Client: What is the starting design, and how does it sit?

Consultant: It is a 63-residue minibinder against an FMN-binding flavin reductase domain protein from Thermoprotei.

Target: MYVEVDPGDYHVLHPRPVYLVVSRSRGGRLNVMSASWVSPISDEPFLIAVSIWRGSLTHEYVSETGEFTVNVLGEEHLETAFKAGSVSGREVDKWGLLGLKPYPSRHVSVPGVEGALGILECVVENRVPVGESTLFIAGVKAVRVNRDLYGRYGWNLGKARILMHAGGRAFTVSGRLLLAGRS

Starting binder: GNEERLERYQELFKELEKLAEEYAKKNGLDPDKVMESVINFGKYEITLDDYEEAIEKLKKLLQ

A model of the two together, with the target as the first chain:
């Protein structure tokens, strides 16, 4: 038996993986923001979409420079992910606050986050206004993964606990591997 | 400074959490749902003013 919920309750499409998005101003300042509305949208070329609220500092920086990194997180990053999304980079230096260390990029000026499970270097190719946000469509110029956590079929879910946002301050991690077509 | 602003964020978050728990107990609600009704963590961008506004909303509901 179903129950109706508010049609605006987007949490029905959660849990979703949550990432750190790193961006850089034209003047060289870095910001970091948690983001769970990130999706691959093409595999050839590899394109992603990221929905970013127009009021955020990340929106300002990505609009200004057209570059960002997407940093894949594990269970160990729970507090970092919550804190990054619970304050504004307009008011605090999040890199210092979170103790983040940059990992150098090869194709963009924006660093990744050292210790992330994976790092995607991204360049904006298009942007579409959607409600109070902008959907940034970006080409992925490099992908790096922790070699001990990544295998033939993607993340090794026996070792990698991919951090996911459920809602509010509630998070979860990826579950056990399930293989379809077994008898 | 940065540290003073961090301390202010922590204070406001604790106050918001306390008020949400009080309202939730009084009304048989989930305190996390109460928090979400006055502040939107889903935007991943929360200012000191956002926390203060959320606190004022809960104080008004509790009077």
């Amino acid at each position: 038996m179903y129950v109706e919920v508010d049609p605006g309750d987007y949490h029905v499409l959660h849990p979703r993986p949550v990432y750190l998005v790193v961006s850089r101003s034209r003047g060289g300042r870095l910001n970091v923001m948690s983001a769970s509305w990130v999706s691959p949208i093409s595999d050839e070329p590899f394109l992603i979409a990221v929905s970013i609220w127009r009021g955020s500092l990340t929106h300002e920086y990505v609009s200004e420079t057209g570059e960002f990194t997407v940093n894949v997180l594990g269970e160990e990053h729970l507090e970092t992910a919550f804190k990054a999304g619970s304050v504004s980079g307009r008011e605090v230096d999040k890199w210092g606050l979170l103790g983040l260390k940059p990992y150098p990029s090869r194709h963009v000026s924006v660093p990744g986050v050292e210790g992330a499970l994976g790092i995607l270097e991204c360049v904006v190719e298009n942007r579409v206004p959607v409600g109070e946000s902008t959907l940034f469509i970006a080409g992925v110029k490099a992908v790096r993964v922790n070699r001990d956590l990544y295998g033939r079929y993607g993340w090794n879910l026996g070792k990698a606990r991919i951090l996911m946002h459920a809602g509010g301050r509630a998070f979860t991690v990826s579950g056990r591997l399930l293989l379809a077509g077994r008898s | 400074g940065n540290e003073e602003r961090l301390e202010r964020y922590q204070e406001l978050f604790k106050e918001l959490e306390k008020l949400a728990e009080e309202y939730a107990k009084k009304n048989g609600l989930d305190p996390d749902k109460v928090m979400e009704s006055v502040i939107n963590f889903g935007k991943y961008e929360i200012t000191l003013d956002d926390y203060e506004e959320a606190i004022e909303k809960l104080k008004k509901l509790l009077q």

All structures and binding outcomes here are predicted, not measured. The binder's first helix lies along target V87, E91 and V92, while its E17 and D32 form salt bridges with target R169. The loop after its second helix runs from target F82 to W53, with binder Y44 hydrogen-bonding to target S36 and H165.

Client: How does R5->N + Y9->N + G42->W affect predicted binding?

Consultant: Predicted binding suffers. W42 reaches target V18, F82 and F171, and N5 still bonds to target E91. But N9 gives up the tyrosine's packing on target V87, E91 and V92, which may outweigh the gain.

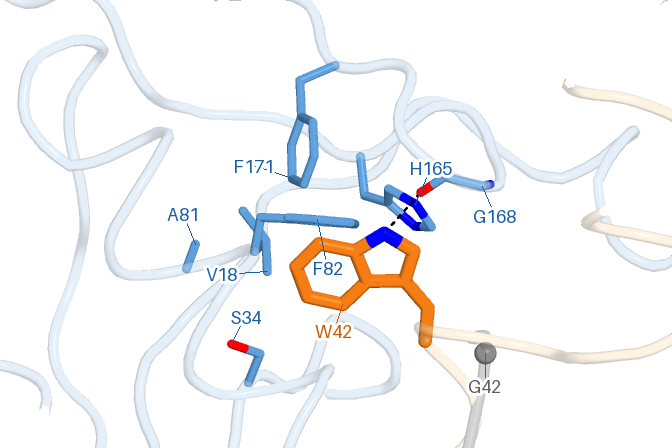
G42->W beside target V18, F82, H165 and F171, with the old side chain gray, the new one orange and target residues blue. The close-ups each come from a single predicted structure, whose polar contacts are dashed; some don't hold up in repeat predictions, and the text doesn't count them.

Client: True or false: D32->T + F41->N + L48->F would outperform the working design.

Consultant: False, it is predicted to underperform badly, with no reliable placement. It removes the charge paired with target R169 and the ring against target F82, and enlarges the residue beside target E91. Any could be responsible.

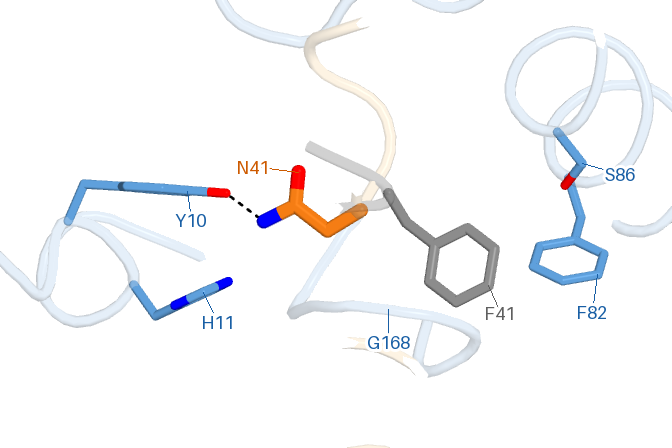
F41->N near target F82, S86 and G168.

Client: Does E17->D + Y44->K + E45->Q undermine the working design?

Consultant: Yes, severely, by prediction, and the binding mode becomes uncertain. Lysine probably cannot replace the tyrosine's ring against target S34, A35 and H165. The acid facing target R169 also shortens, and the one beside target S88 loses its charge.

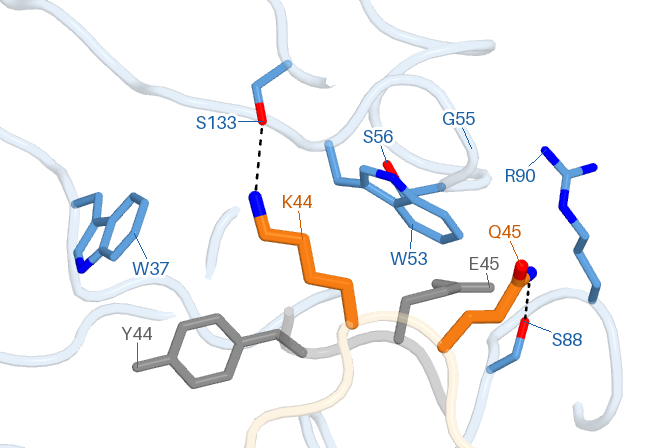
Y44->K + E45->Q near target W53, S56, S88 and R90.

Client: Rate N2->D + G42->E for predicted affinity.

Consultant: Negative, most likely, going by the prediction. D2 keeps the backbone hydrogen bond to target D93 but brings like charges together. That repulsion may cancel the benefit of E42's new bonds to target H11 and G168.

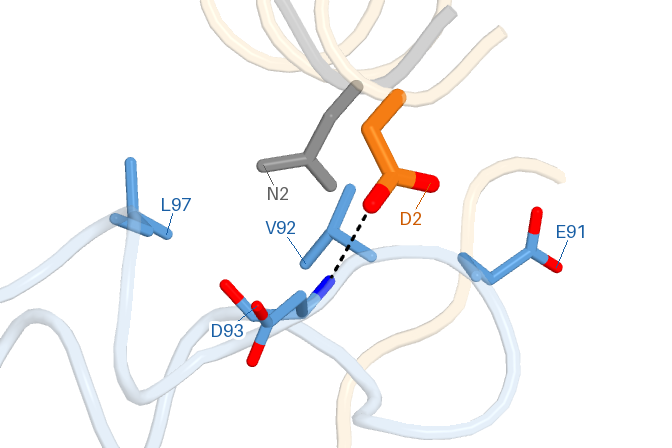
N2->D beside target V92 and D93.

Client: How does D32->F + F41->Y + Y44->R compare?

Consultant: It falls short in the prediction and has no dependable pose. Losing the acid facing target R169 or the ring beside target H165 could explain that, so Y41 cannot be judged separately.

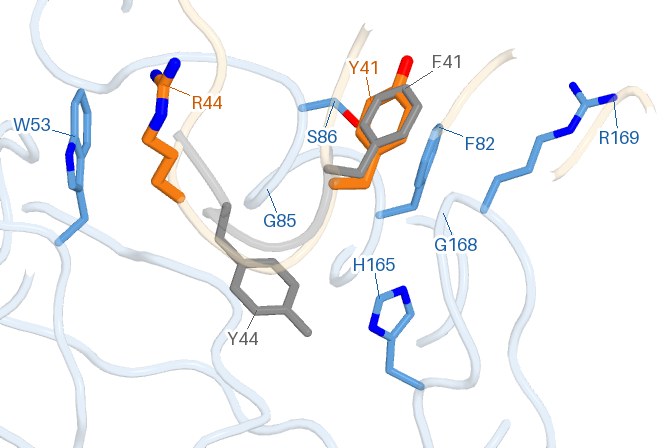
Y44->R + F41->Y near target W53, F82 and H165.

Client: Is D32->E + E36->V predicted to bind more weakly or more strongly?

Consultant: Probably neither; the predictions are roughly equal. The longer E32 keeps the salt bridge to target R169 and adds packing and a backbone bond there, while V36 loses the bond to target G168. These may offset each other. The starting sequence remains the working design.

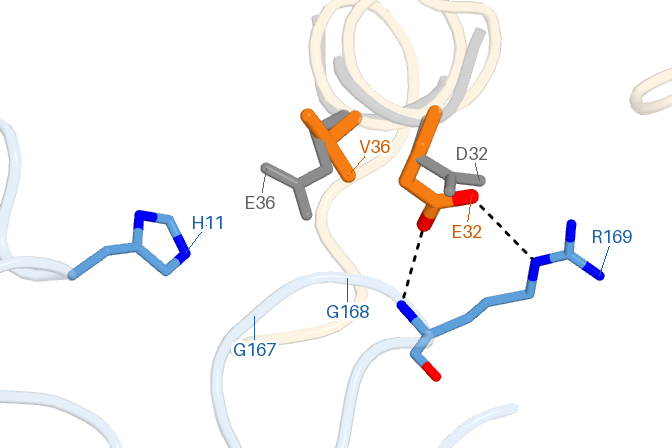
D32->E + E36->V near target G168 and R169.

Client: What is the effect of E36->D + K43->R + I46->V?

Consultant: Predicted binding improves, making this the working design. R43 still rests on target W53, V46 keeps the backbone bond to target S88, and binder F41 gains contact with target S86. D36 loses the bond to target G168, suggesting it is dispensable. The contacts do not clearly explain the gain.

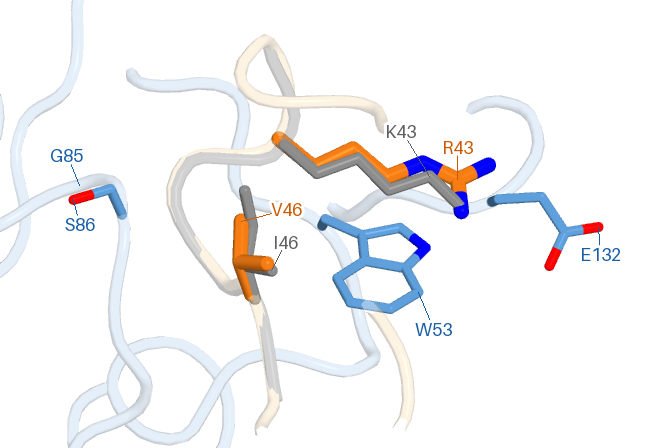
I46->V + K43->R beside target W53, S86 and E132.

Client: True or false: G42->P + V46->I + T47->S would do better.

Consultant: False, it is expected to do far worse. I46 keeps the valine's contacts, S47 only grazes target E91, and P42 meets target H165. Binder E45 slips off target W53, perhaps because rigid proline reshapes the loop.

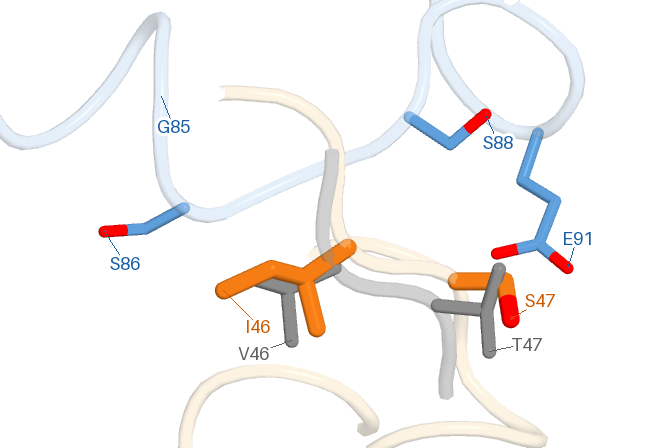
V46->I + T47->S beside target S86, S88 and E91.

Client: Does F13->Y + E45->Q + V46->N undermine the working design?

Consultant: Yes, greatly, in the model, which yields no trustworthy pose. Glutamine cannot keep the salt bridge that E45 now makes with target R90. Added polarity against target F82 and S86 may also hurt.

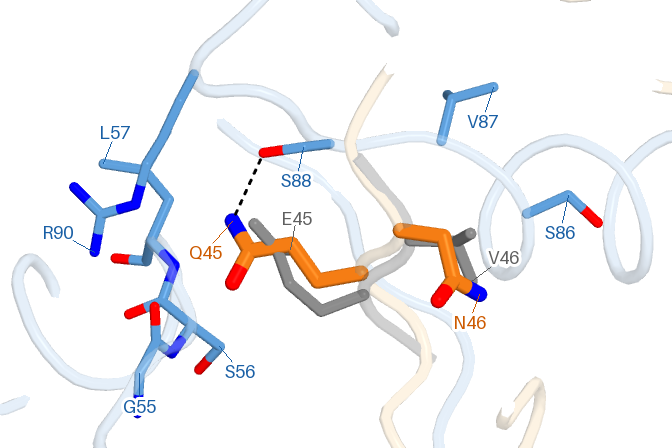
E45->Q + V46->N near target S86, S88 and R90.

Client: How would you rate Y9->W + Y44->R?

Consultant: The prediction is strongly negative. W9 still touches target V87 but loses the bonds to target S88 and E91. R44 leaves the site between target S36 and H165 for target W53. Both tyrosines seem suited to combining packing with hydrogen bonding, though this trial cannot separate them.

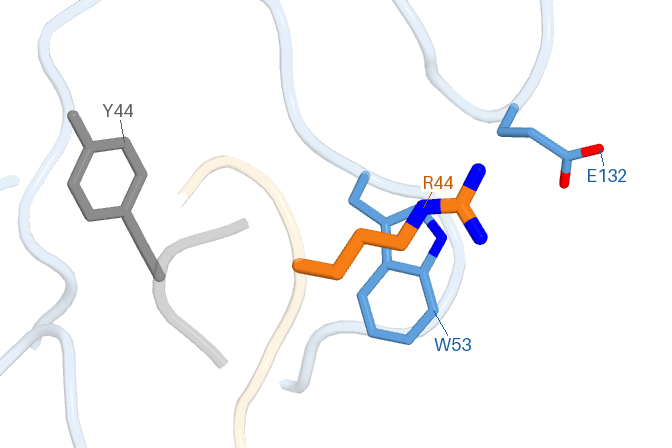
Y44->R near target W53 and E132, with the old binder laid onto the new pose.

Client: How does N2->Q + D32->E compare?

Consultant: It is predicted to outperform the working design, and replaces it. N2 has only a glancing contact in that design, whereas Q2 packs on target V92 and bonds to D93's backbone. E32 adds packing to its salt bridge with target R169. Extra reach plausibly helps, although the earlier trial containing E32 only ties.

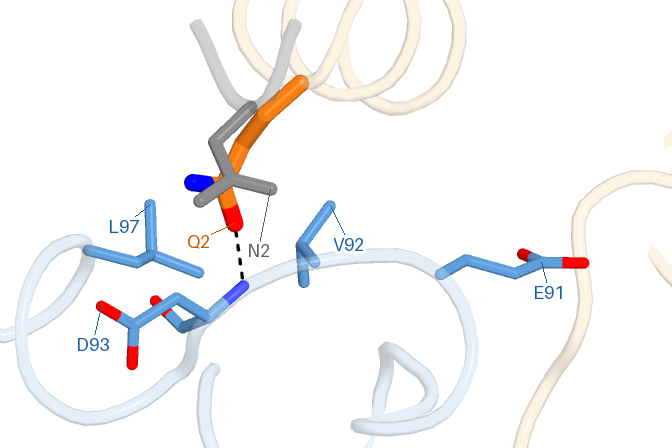
N2->Q beside target V92 and D93.

Client: Would predicted binding be weaker or stronger with Q2->N + R43->K + Y51->I?

Consultant: It is predicted to be much weaker. N2 and K43 preserve their predecessors' contacts, but I51 has no hydroxyl to bond with target S86's backbone. Binder Y9 also loses its bond to target E91, and binder F13 leaves target F82. Y51 may therefore help seat the first helix.

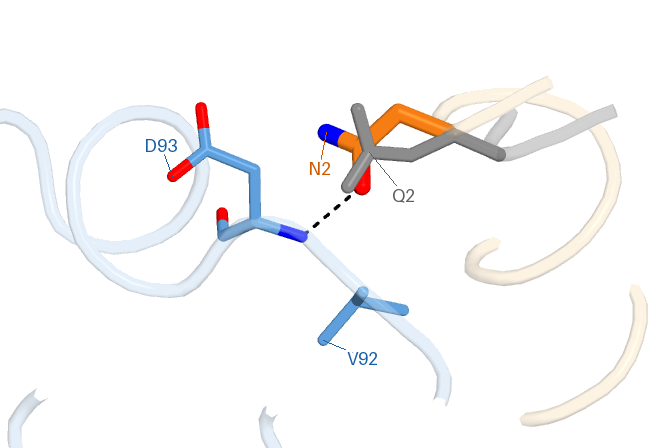
Q2->N beside target V92 and D93.

Client: What does L6->V + G42->M do?

Consultant: Computed binding improves, and both changes enter the working design. V6 touches target V92 as well as L97. Where glycine offers almost nothing, M42 packs against target Y10, H165 and G167. Flexible, uncharged methionine may fit better than the tryptophan, glutamate or proline tried here, but none comes as a lone change.

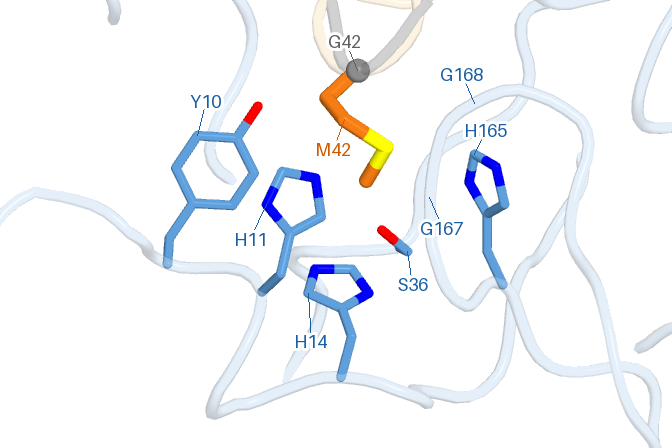
G42->M beside target Y10, H165 and G167.

Client: True or false: Q10->E + T47->A would outperform the working design.

Consultant: False, it is predicted to underperform by far, without a settled pose. Binder Q10 has no lasting target contact and T47 only brushes target S88 and E91, so contacts do not explain this. Threonine might stabilize the start of the third helix.

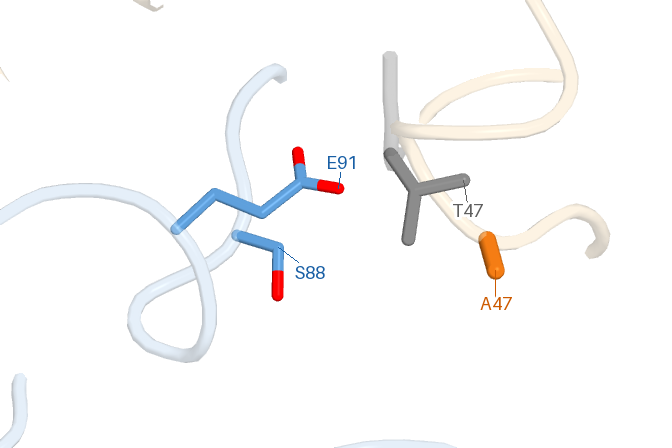
T47->A near target S88 and E91, with the variant laid onto the earlier design's pose.

Client: Does R5->V + K33->H + F41->P undermine the working design?

Consultant: Yes, predicted binding weakens. V5 touches target V92 but loses the bond to E91's backbone, while position 33 stays out of contact. P41 still meets target F82, yet binder M42 shifts away from target Y10 and G167, possibly because the loop changes shape.

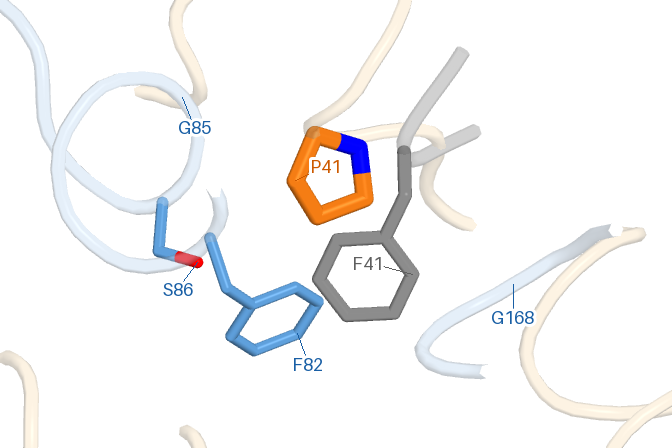
F41->P beside target F82, G85 and S86.

Client: Which design is best overall?

Consultant: The one carrying N2->Q + L6->V + D32->E + E36->D + G42->M + K43->R + I46->V. It has a confidently modelled interface and is predicted to bind far better than the start.

Final binder: GQEERVERYQELFKELEKLAEEYAKKNGLDPEKVMDSVINFMRYEVTLDDYEEAIEKLKKLLQ

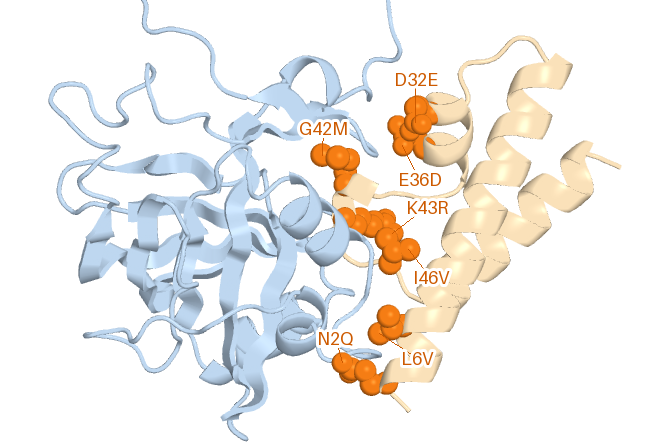
The final complex, with the target pale blue, the binder pale orange and side chains that differ from the start as orange spheres.

Client: What does this target want from a binder?

Consultant: The predictions favor tyrosines that pack and hydrogen-bond: binder Y44 against target S36 and H165, and binder Y9 against target V87 and E91. Binder Y51 adds a bond to target S86. They favor acids at binder 17 and 32 for target R169, and at 45 for target R90.

The preferred loop has F41 on target F82, M42 on target H165, R43 on target W53 and a small hydrophobic residue at 46, whose backbone pairs with target S88. In the first helix, Q2, R5 and V6 cover target E91, V92 and D93.

The predictions argue against an acid beside target D93, proline at binder 41 or 42, and replacing those tyrosines or T47. Every trial combines changes, so each preference remains an inference.